The binder covers a surface of the chemotaxis protein CheW made up of strands, the loops beside them and a helical stretch near the C-terminus.

Target: MSAATAENTTARQALEGNTHVPTERFLTFTSDGLSIGVSTNYVIEIITDHSITILPQVPDYVKGVINLRGQIIPIIDIRLRMGKPSIEYTETTCIIVLNINSTQIGIIVDAVQQVMDINKRQIAPVPVENQQELINGMISSGDRSVILFLDCEQLLQTY

Starting binder: GEVKSIYSKEIDPEDFSDEMWEEIEKYAVELTDDDGNIYLALPGKEDDEYYVLLATIDGEEKLNLFRFPN

Predicted complex (target, then binder):
């Protein structure tokens, strides 16, 4: 490598590298054909095979509870919580266990997709005509794909 | 504008009055999962909110109150 090439590479890295906006890691899942991201800072684990103990006298989106290592965790259907129709659960259906301010809650999702790093400055507000419950942002790409972002602090509050 | 949250509160069993313990004993539902774990659930409804008080029966767990918007 010539000295000029090495100097050019170093100069470019100095101009670009130290001004990067931090990224954050998100787990994406599907619900009703939409991709939704949740920060992995909230994610405890993903469960694919666990019986749910039915609770009486709760809204239809509350499917019951599970015991996870001695913790009673309510399990909600995220479709129903967002006002969407329920579906029959399949082999791709998962429970994502979230820890929100030291309280655990599980959400049933249609499928888990992937973990990805997202530049938080690219997260934009959802337009008023497209607002959905429990969504606080979006990223759209030029190929018409969209990732929505779950508002965990709106999903569950403690006091 | 009226997107409501699920609310959670951890409750110390020592804070319950004798009257609250009597209500739990009388109205709470005992649930058993496939592993034989036993839970007490006191569900209720007030106005348009559903709630449930959940506890395991091992004596070491704090009680959790969950309030579910309709």
């Amino acid at each position: 490598m010539s000295a000029a090439t090495a100097e050019n590479t170093t100069a470019r890295q100095a101009l670009e590298g130290n001004t990067h906006v931090p990224t954050e890691r998100f787990l994406t899942f599907t619900s009703d054909g939409l991709s939704i991201g949740v920060s992995t800072n909230y994610v405890i684990e993903i469960i694919t095979d666990h019986s749910i103990t039915i609770l009486p006298q709760v809204p239809d989106y509350v499917k019951g509870v599970i015991n996870l290592r001695g913790q009673i965790i309510p399990i909600i259907d995220i479709r129903l919580r967002m006002g969407k129709p329920s579906i029959e659960y399949t082999e791709t259906t998962c429970i994502i266990v979230l820890n929100i301010n030291s309280t655990q809650i599980g959400i049933i999702v249609d499928a888990v997709q992937q973990v990805m790093d997202i530049n938080k400055r690219q997260i934009a507000p959802v337009p008023v005509e497209n607002q959905q419950e429990l969504i606080n942002g979006m990223i759209s790409s030029g190929d018409r794909s969209v990732i929505l972002f779950l508002d965990c602090e709106q999903l569950l509050q403690t006091y | 504008g009226e997107v409501k949250s699920i609310y959670s509160k951890e409750i110390d069993p020592e804070d319950f009055s004798d009257e609250m313990w009597e209500e739990i004993e009388k109205y709470a539902v005992e649930l058993t999962d496939d592993d034989g774990n036993i839970y007490l659930a006191l569900p209720g409804k007030e106005d348009d909110e559903y709630y449930v008080l959940l506890a395991t029966i091992d004596g070491e767990e704090k009680l959790n109150l969950f309030r579910f918007p309709n």

Structures and outcomes alike are computed by comparing modelled interfaces, not measured. Changes always name binder residues, and the partners they touch are the target's. Each candidate is compared with the working design, the best so far, and is carried forward only where stated.

## Candidate 1

S5 hydrogen-bonds to Q154 and Q157; I6 rests against I76, L155 and L156. Would S5K with I6L compromise the binder's hold?

Prediction: Unlikely; the hold probably stays the same. K5 touches both glutamines without hydrogen bonds. L6 meets I105 and L156 and keeps its backbone bonds, suggesting leucine can stand in here.

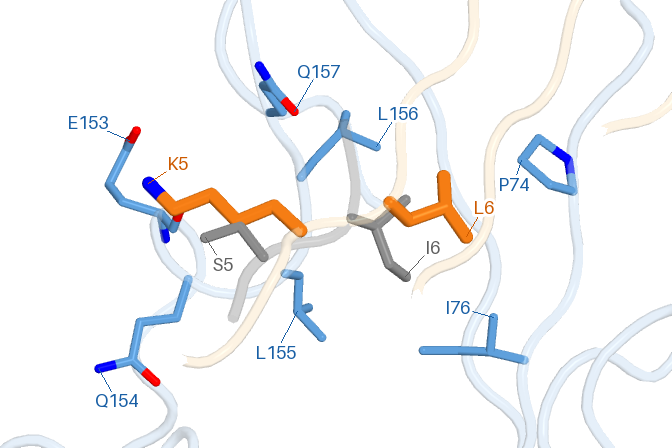
I6L and S5K near target I76 and Q154–Q157, with old side chains gray, new ones orange and target residues blue. Throughout, dashed lines are the polar contacts of just the one model drawn; a bond that most other predictions lack is treated as absent in the text.

## Candidate 2

V3 touches E133 and Q154, while K62 has no regular partner. Do V3I and K62Y improve affinity?

Prediction: No, expected affinity drops sharply. No reliable binding arrangement emerges, and the old contacts do not explain why.

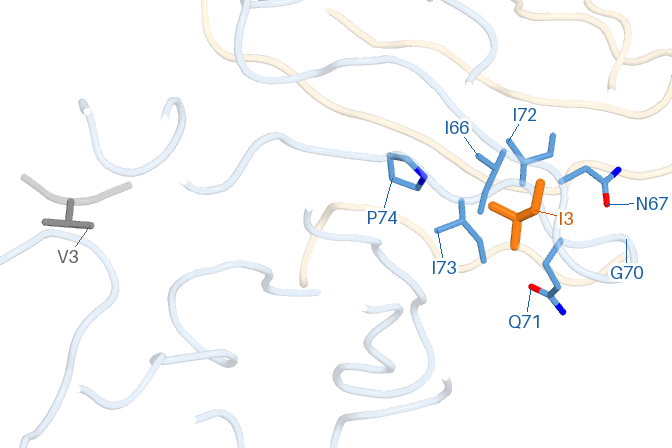
V3I overlaid on the earlier pose, with target I66, N67 and G70–P74.

## Candidate 3

A55 grazes I72, and P69's backbone bonds to Y61. What is the net effect of A55F with P69I?

Prediction: A net loss in modelled binding. I69 keeps the bond, but F55 finds no lasting partner, and the binder shifts, losing contacts with E133 and Q154. Either change could be responsible.

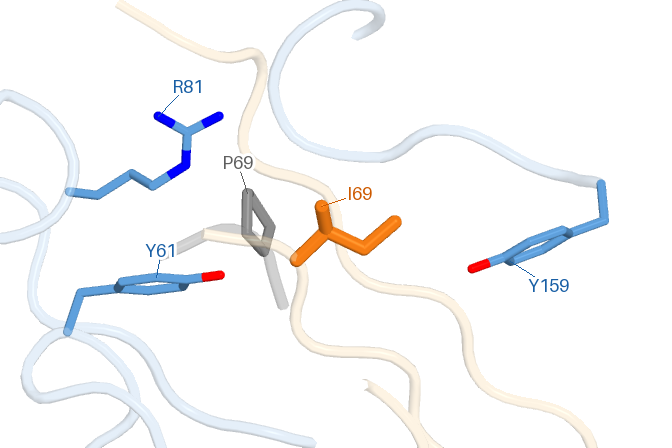
P69I with target Y61, R81 and Y159.

## Candidate 4

S5 bonds to Q154 and Q157; F68 nestles among P59, Y61, V62 and P74. Would S5W with F68Y compromise the hold?

Prediction: Yes, probably severely. The binder's placement becomes uncertain. Tyrosine's hydroxyl may suit this nonpolar hollow poorly, or tryptophan may crowd its neighbours.

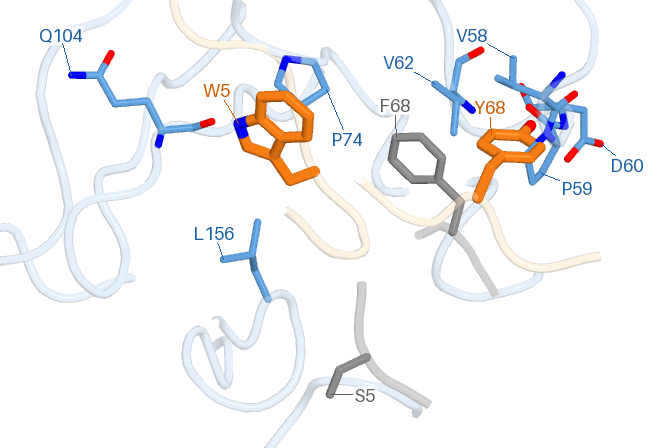
F68Y and S5W overlaid on the earlier pose, with target P59, V62, P74 and L156.

## Candidate 5

I6 lies against I76, L155 and L156, and F68 fills the hollow by P74. Can you tell whether I6K and F68L improve affinity?

Prediction: No, computed affinity falls steeply, with no dependable pose. Putting a charge among nonpolar side chains and removing an aromatic ring are both plausible causes.

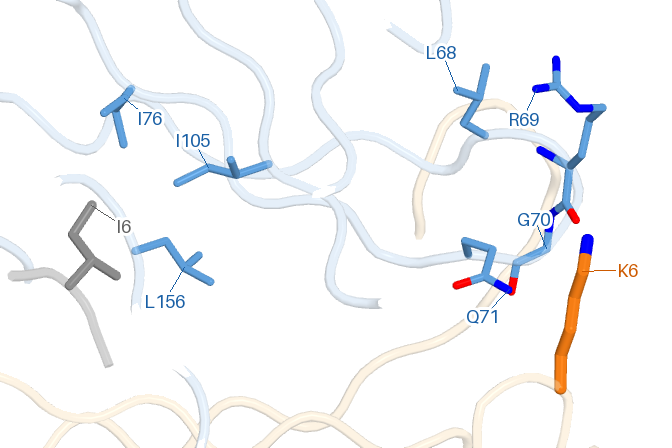
I6K overlaid on the earlier pose, with target I76, I105 and L156.

## Candidate 6

L31 touches T53; F66 covers P74 and T103. How does binding change with L31R and F66D?

Prediction: A large net loss is expected, and the complex is left poorly defined. Both changes put charges at hydrophobic contacts, where shedding water is probably costly.

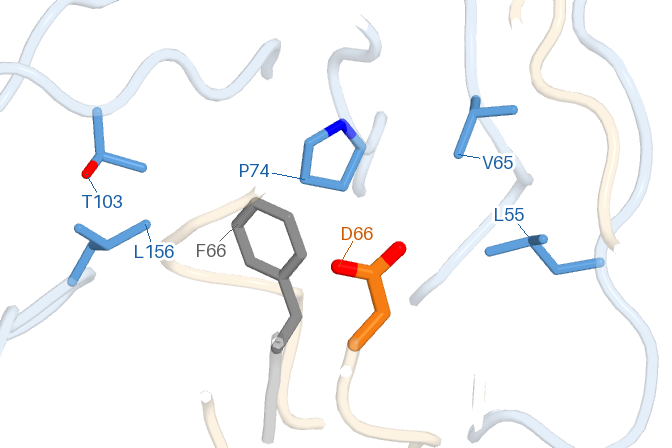
F66D overlaid on the earlier pose, with target V65, P74 and T103.

## Candidate 7

I6 sits beside L156, and S8 pairs its backbone with Q157 and Y159. Would I6R with S8N loosen the hold?

Prediction: Yes, likely by a great deal. No trustworthy placement results. Arginine, like lysine, may clash with position 6's nonpolar surroundings, though S8N could contribute.

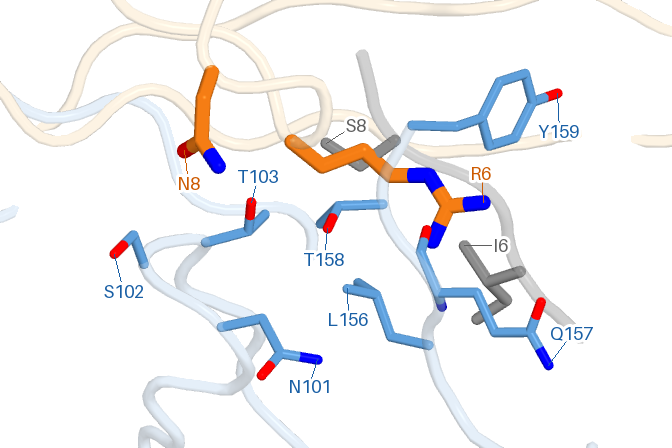
I6R and S8N overlaid on the earlier pose, with target L156–Y159.

## Candidate 8

E61 has no consistent partner, whereas F68 contacts P59, Y61, V62 and P74. Is affinity improved by E61N with F68I?

Prediction: No, modelled affinity drops heavily, and the pose is doubtful. F68I is the likelier cause, since this hollow seems to favor phenylalanine's flat, nonpolar ring.

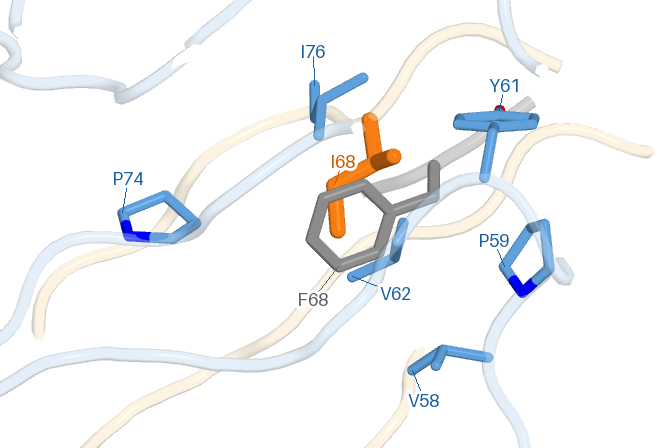
F68I with target P59, Y61, V62 and P74.

## Candidate 9

L54 meets V65 and I72; F66 meets P74 and T103. What do L54I and F66L do to binding overall?

Prediction: A net loss is computed. I54 keeps only I72, and L66 only P74. Reduced coverage of the target's strands may outweigh new hydrogen bonds to Q154.

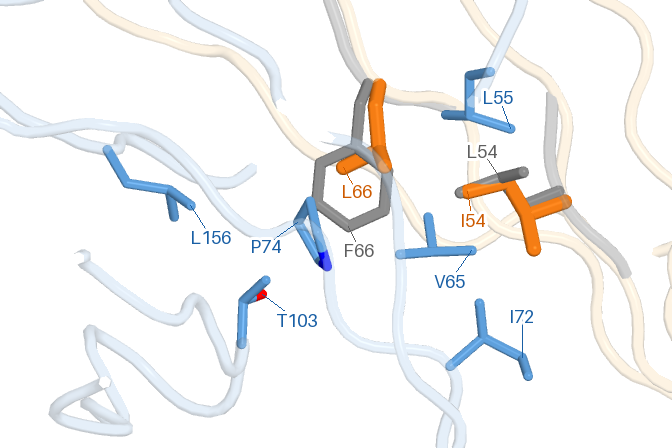
L54I and F66L with target V65, I72, P74 and T103.

## Candidate 10

G1 has no stable contact, and D34 just reaches S51. Would G1R with D34E compromise the hold?

Prediction: Unlikely; it probably stays as it is. R1 brushes E133, and the longer E34 hydrogen-bonds to S51. Such peripheral polar contacts may add little because water competes for them.

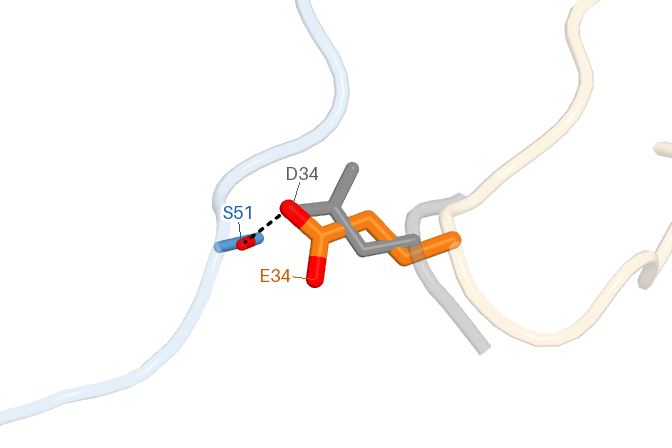
D34E with target S51.

## Candidate 11

Neither K45 nor I57 touches the target consistently. Do K45E and I57V improve affinity?

Prediction: Yes, expected affinity improves, and this becomes the working design. V57 meets N67, while E45 remains without a partner. The binder shifts: I6 gains I105, and K4 trades its backbone bond with R81 for one with T158. The new seating may explain the gain, but neither change is tested alone.

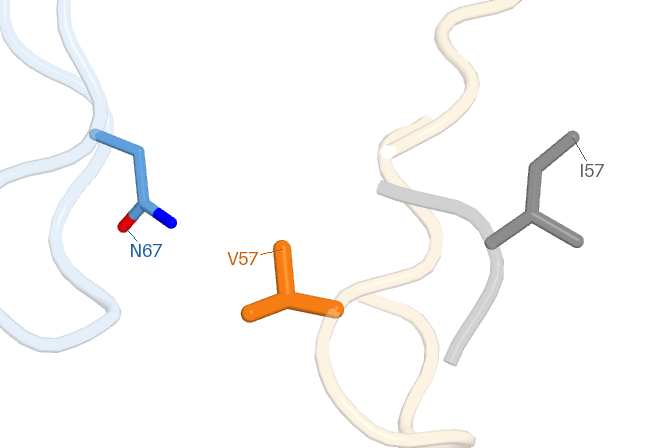
I57V with target N67, the old binder overlaid on the new pose.

## Candidate 12

I6 now touches Y61, I105 and L156; L31 touches T53 and P56. What is the net effect of I6V with L31R?

Prediction: A large loss in modelled binding. R31 keeps both partners, but V6's side chain reaches only L156. Valine may underfill the site, and arginine's charge may also be unwelcome.

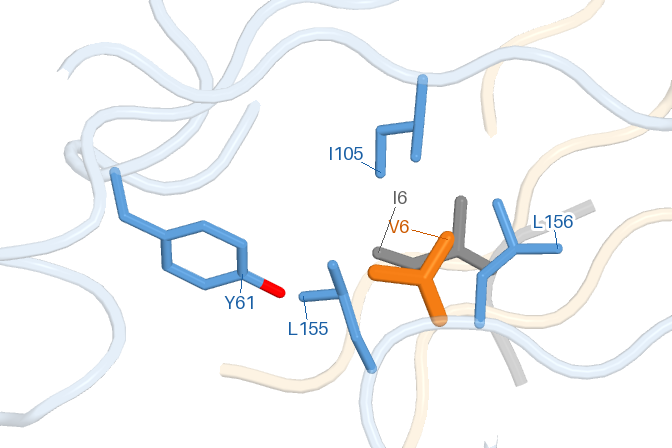
I6V with target Y61, I105, L155 and L156.

## Candidate 13

V3 now leans on Q157 and Y159, and F66 on V65 and P74. Would V3A with F66M weaken the hold?

Prediction: Unlikely; it probably stays about level. A3 loses its partners, and M66 retains only V65. Position 3's contacts seem dispensable, and long, flexible methionine appears an adequate substitute at 66.

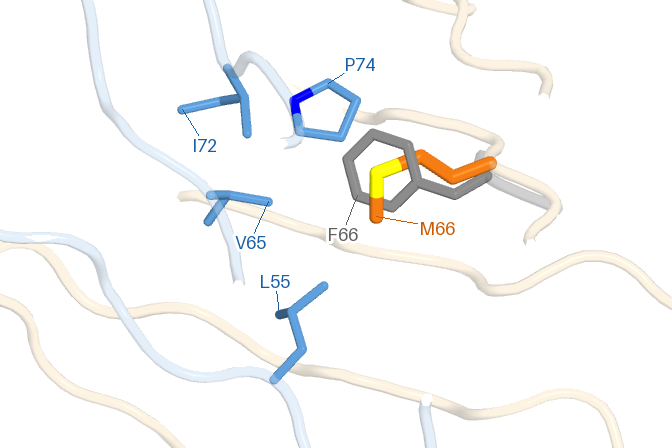
F66M with target L55, V65, I72 and P74.

## Candidate 14

V3 touches Q157 and Y159, and K4's backbone bonds to T158. Can you tell whether V3L and K4G improve affinity?

Prediction: Yes, computed affinity rises, and both changes join the working design. L3 only skims R81, E133 and Q154. G4's backbone bonds to R81, S5 bonds to Q154 again, and I6 regains I76. Glycine's flexibility may help this segment settle, though the changes cannot be separated.

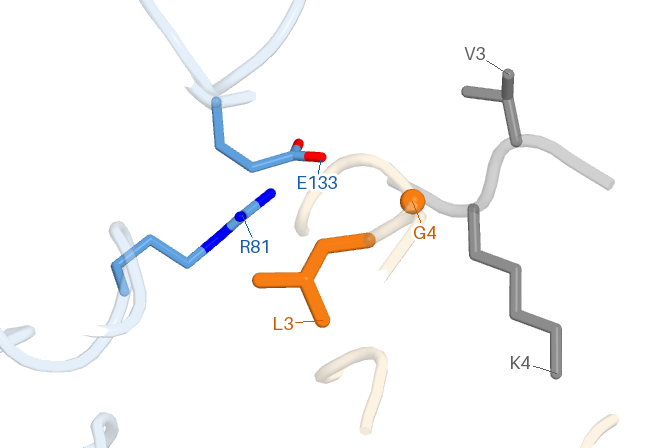
K4G and V3L with target R81 and E133, the old binder overlaid on the new pose.

## Candidate 15

I6 contacts Y61, I76, I105 and L156, while D33 lightly touches T53 and N67. How does binding change with I6F and D33N?

Prediction: No net effect is expected. F6 exchanges Y61 for P74, and N33 rests against T53, but the bonds to R81 and Q154 disappear. The site seems to accept a larger hydrophobe, with gains and losses perhaps cancelling.

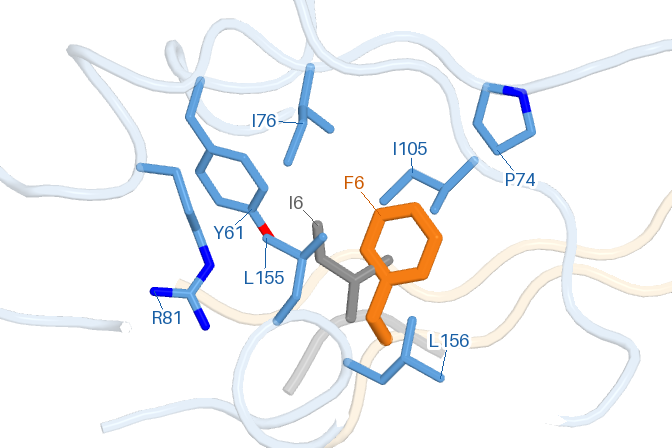
I6F with target Y61, P74, I76, I105 and L156.

## Candidate 16

K62 now hydrogen-bonds to G70's backbone, and N70 grazes P59. Would K62N with N70W compromise the hold?

Prediction: Yes, probably greatly. W70 lies against V58 and P59, but N62 loses its bond, and the binder shifts, giving up contacts with R81, Q154 and I76. Asparagine may be too short, or tryptophan may displace the binder.

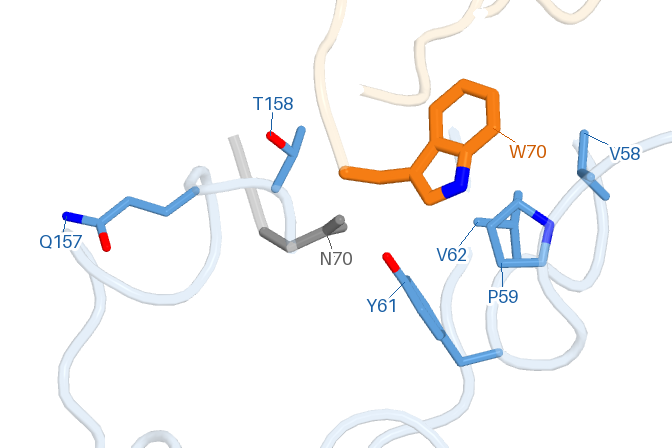
N70W with target V58, P59, Y61 and V62, the old binder overlaid on the new pose.

## The resulting design

The best design is candidate 14, carrying V3L, K4G, K45E and I57V. It is predicted to bind far better than the start, with a confidently modelled interface.

Final binder: GELGSIYSKEIDPEDFSDEMWEEIEKYAVELTDDDGNIYLALPGEEDDEYYVLLATVDGEEKLNLFRFPN

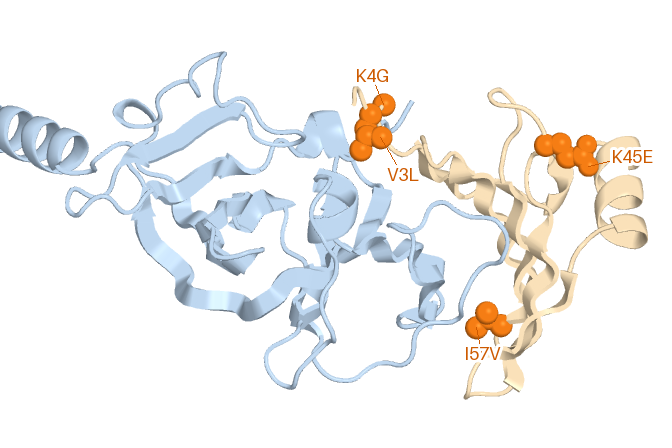
The whole final complex, target pale blue and binder pale orange, with changed side chains as orange spheres.

## What this target wants

The predictions favor a sizeable hydrophobe at binder position 6, facing target I76, I105 and L156: isoleucine, leucine or phenylalanine. They favor phenylalanine at 68, among target V58, P59, V62 and P74, and phenylalanine or methionine at 66, beside target V65. Binder L31, Y39, Y51 and L53 extend the largely nonpolar cover across target T53, L55, P56, V65 and I72.

Hydrogen bonds to the target's backbone frame these contacts, from binder S5 to Q154, I6 to L155 and Q157, and K62 to G70. The favored design also pairs L3 with G4, and E45 with V57.

Because changes come in pairs, individual blame remains an inference. Still, the predictions argue against charges at 6, 31 or 66, shrinking I6 to valine, replacing F68 or K62, and putting tryptophan at 5 or 70.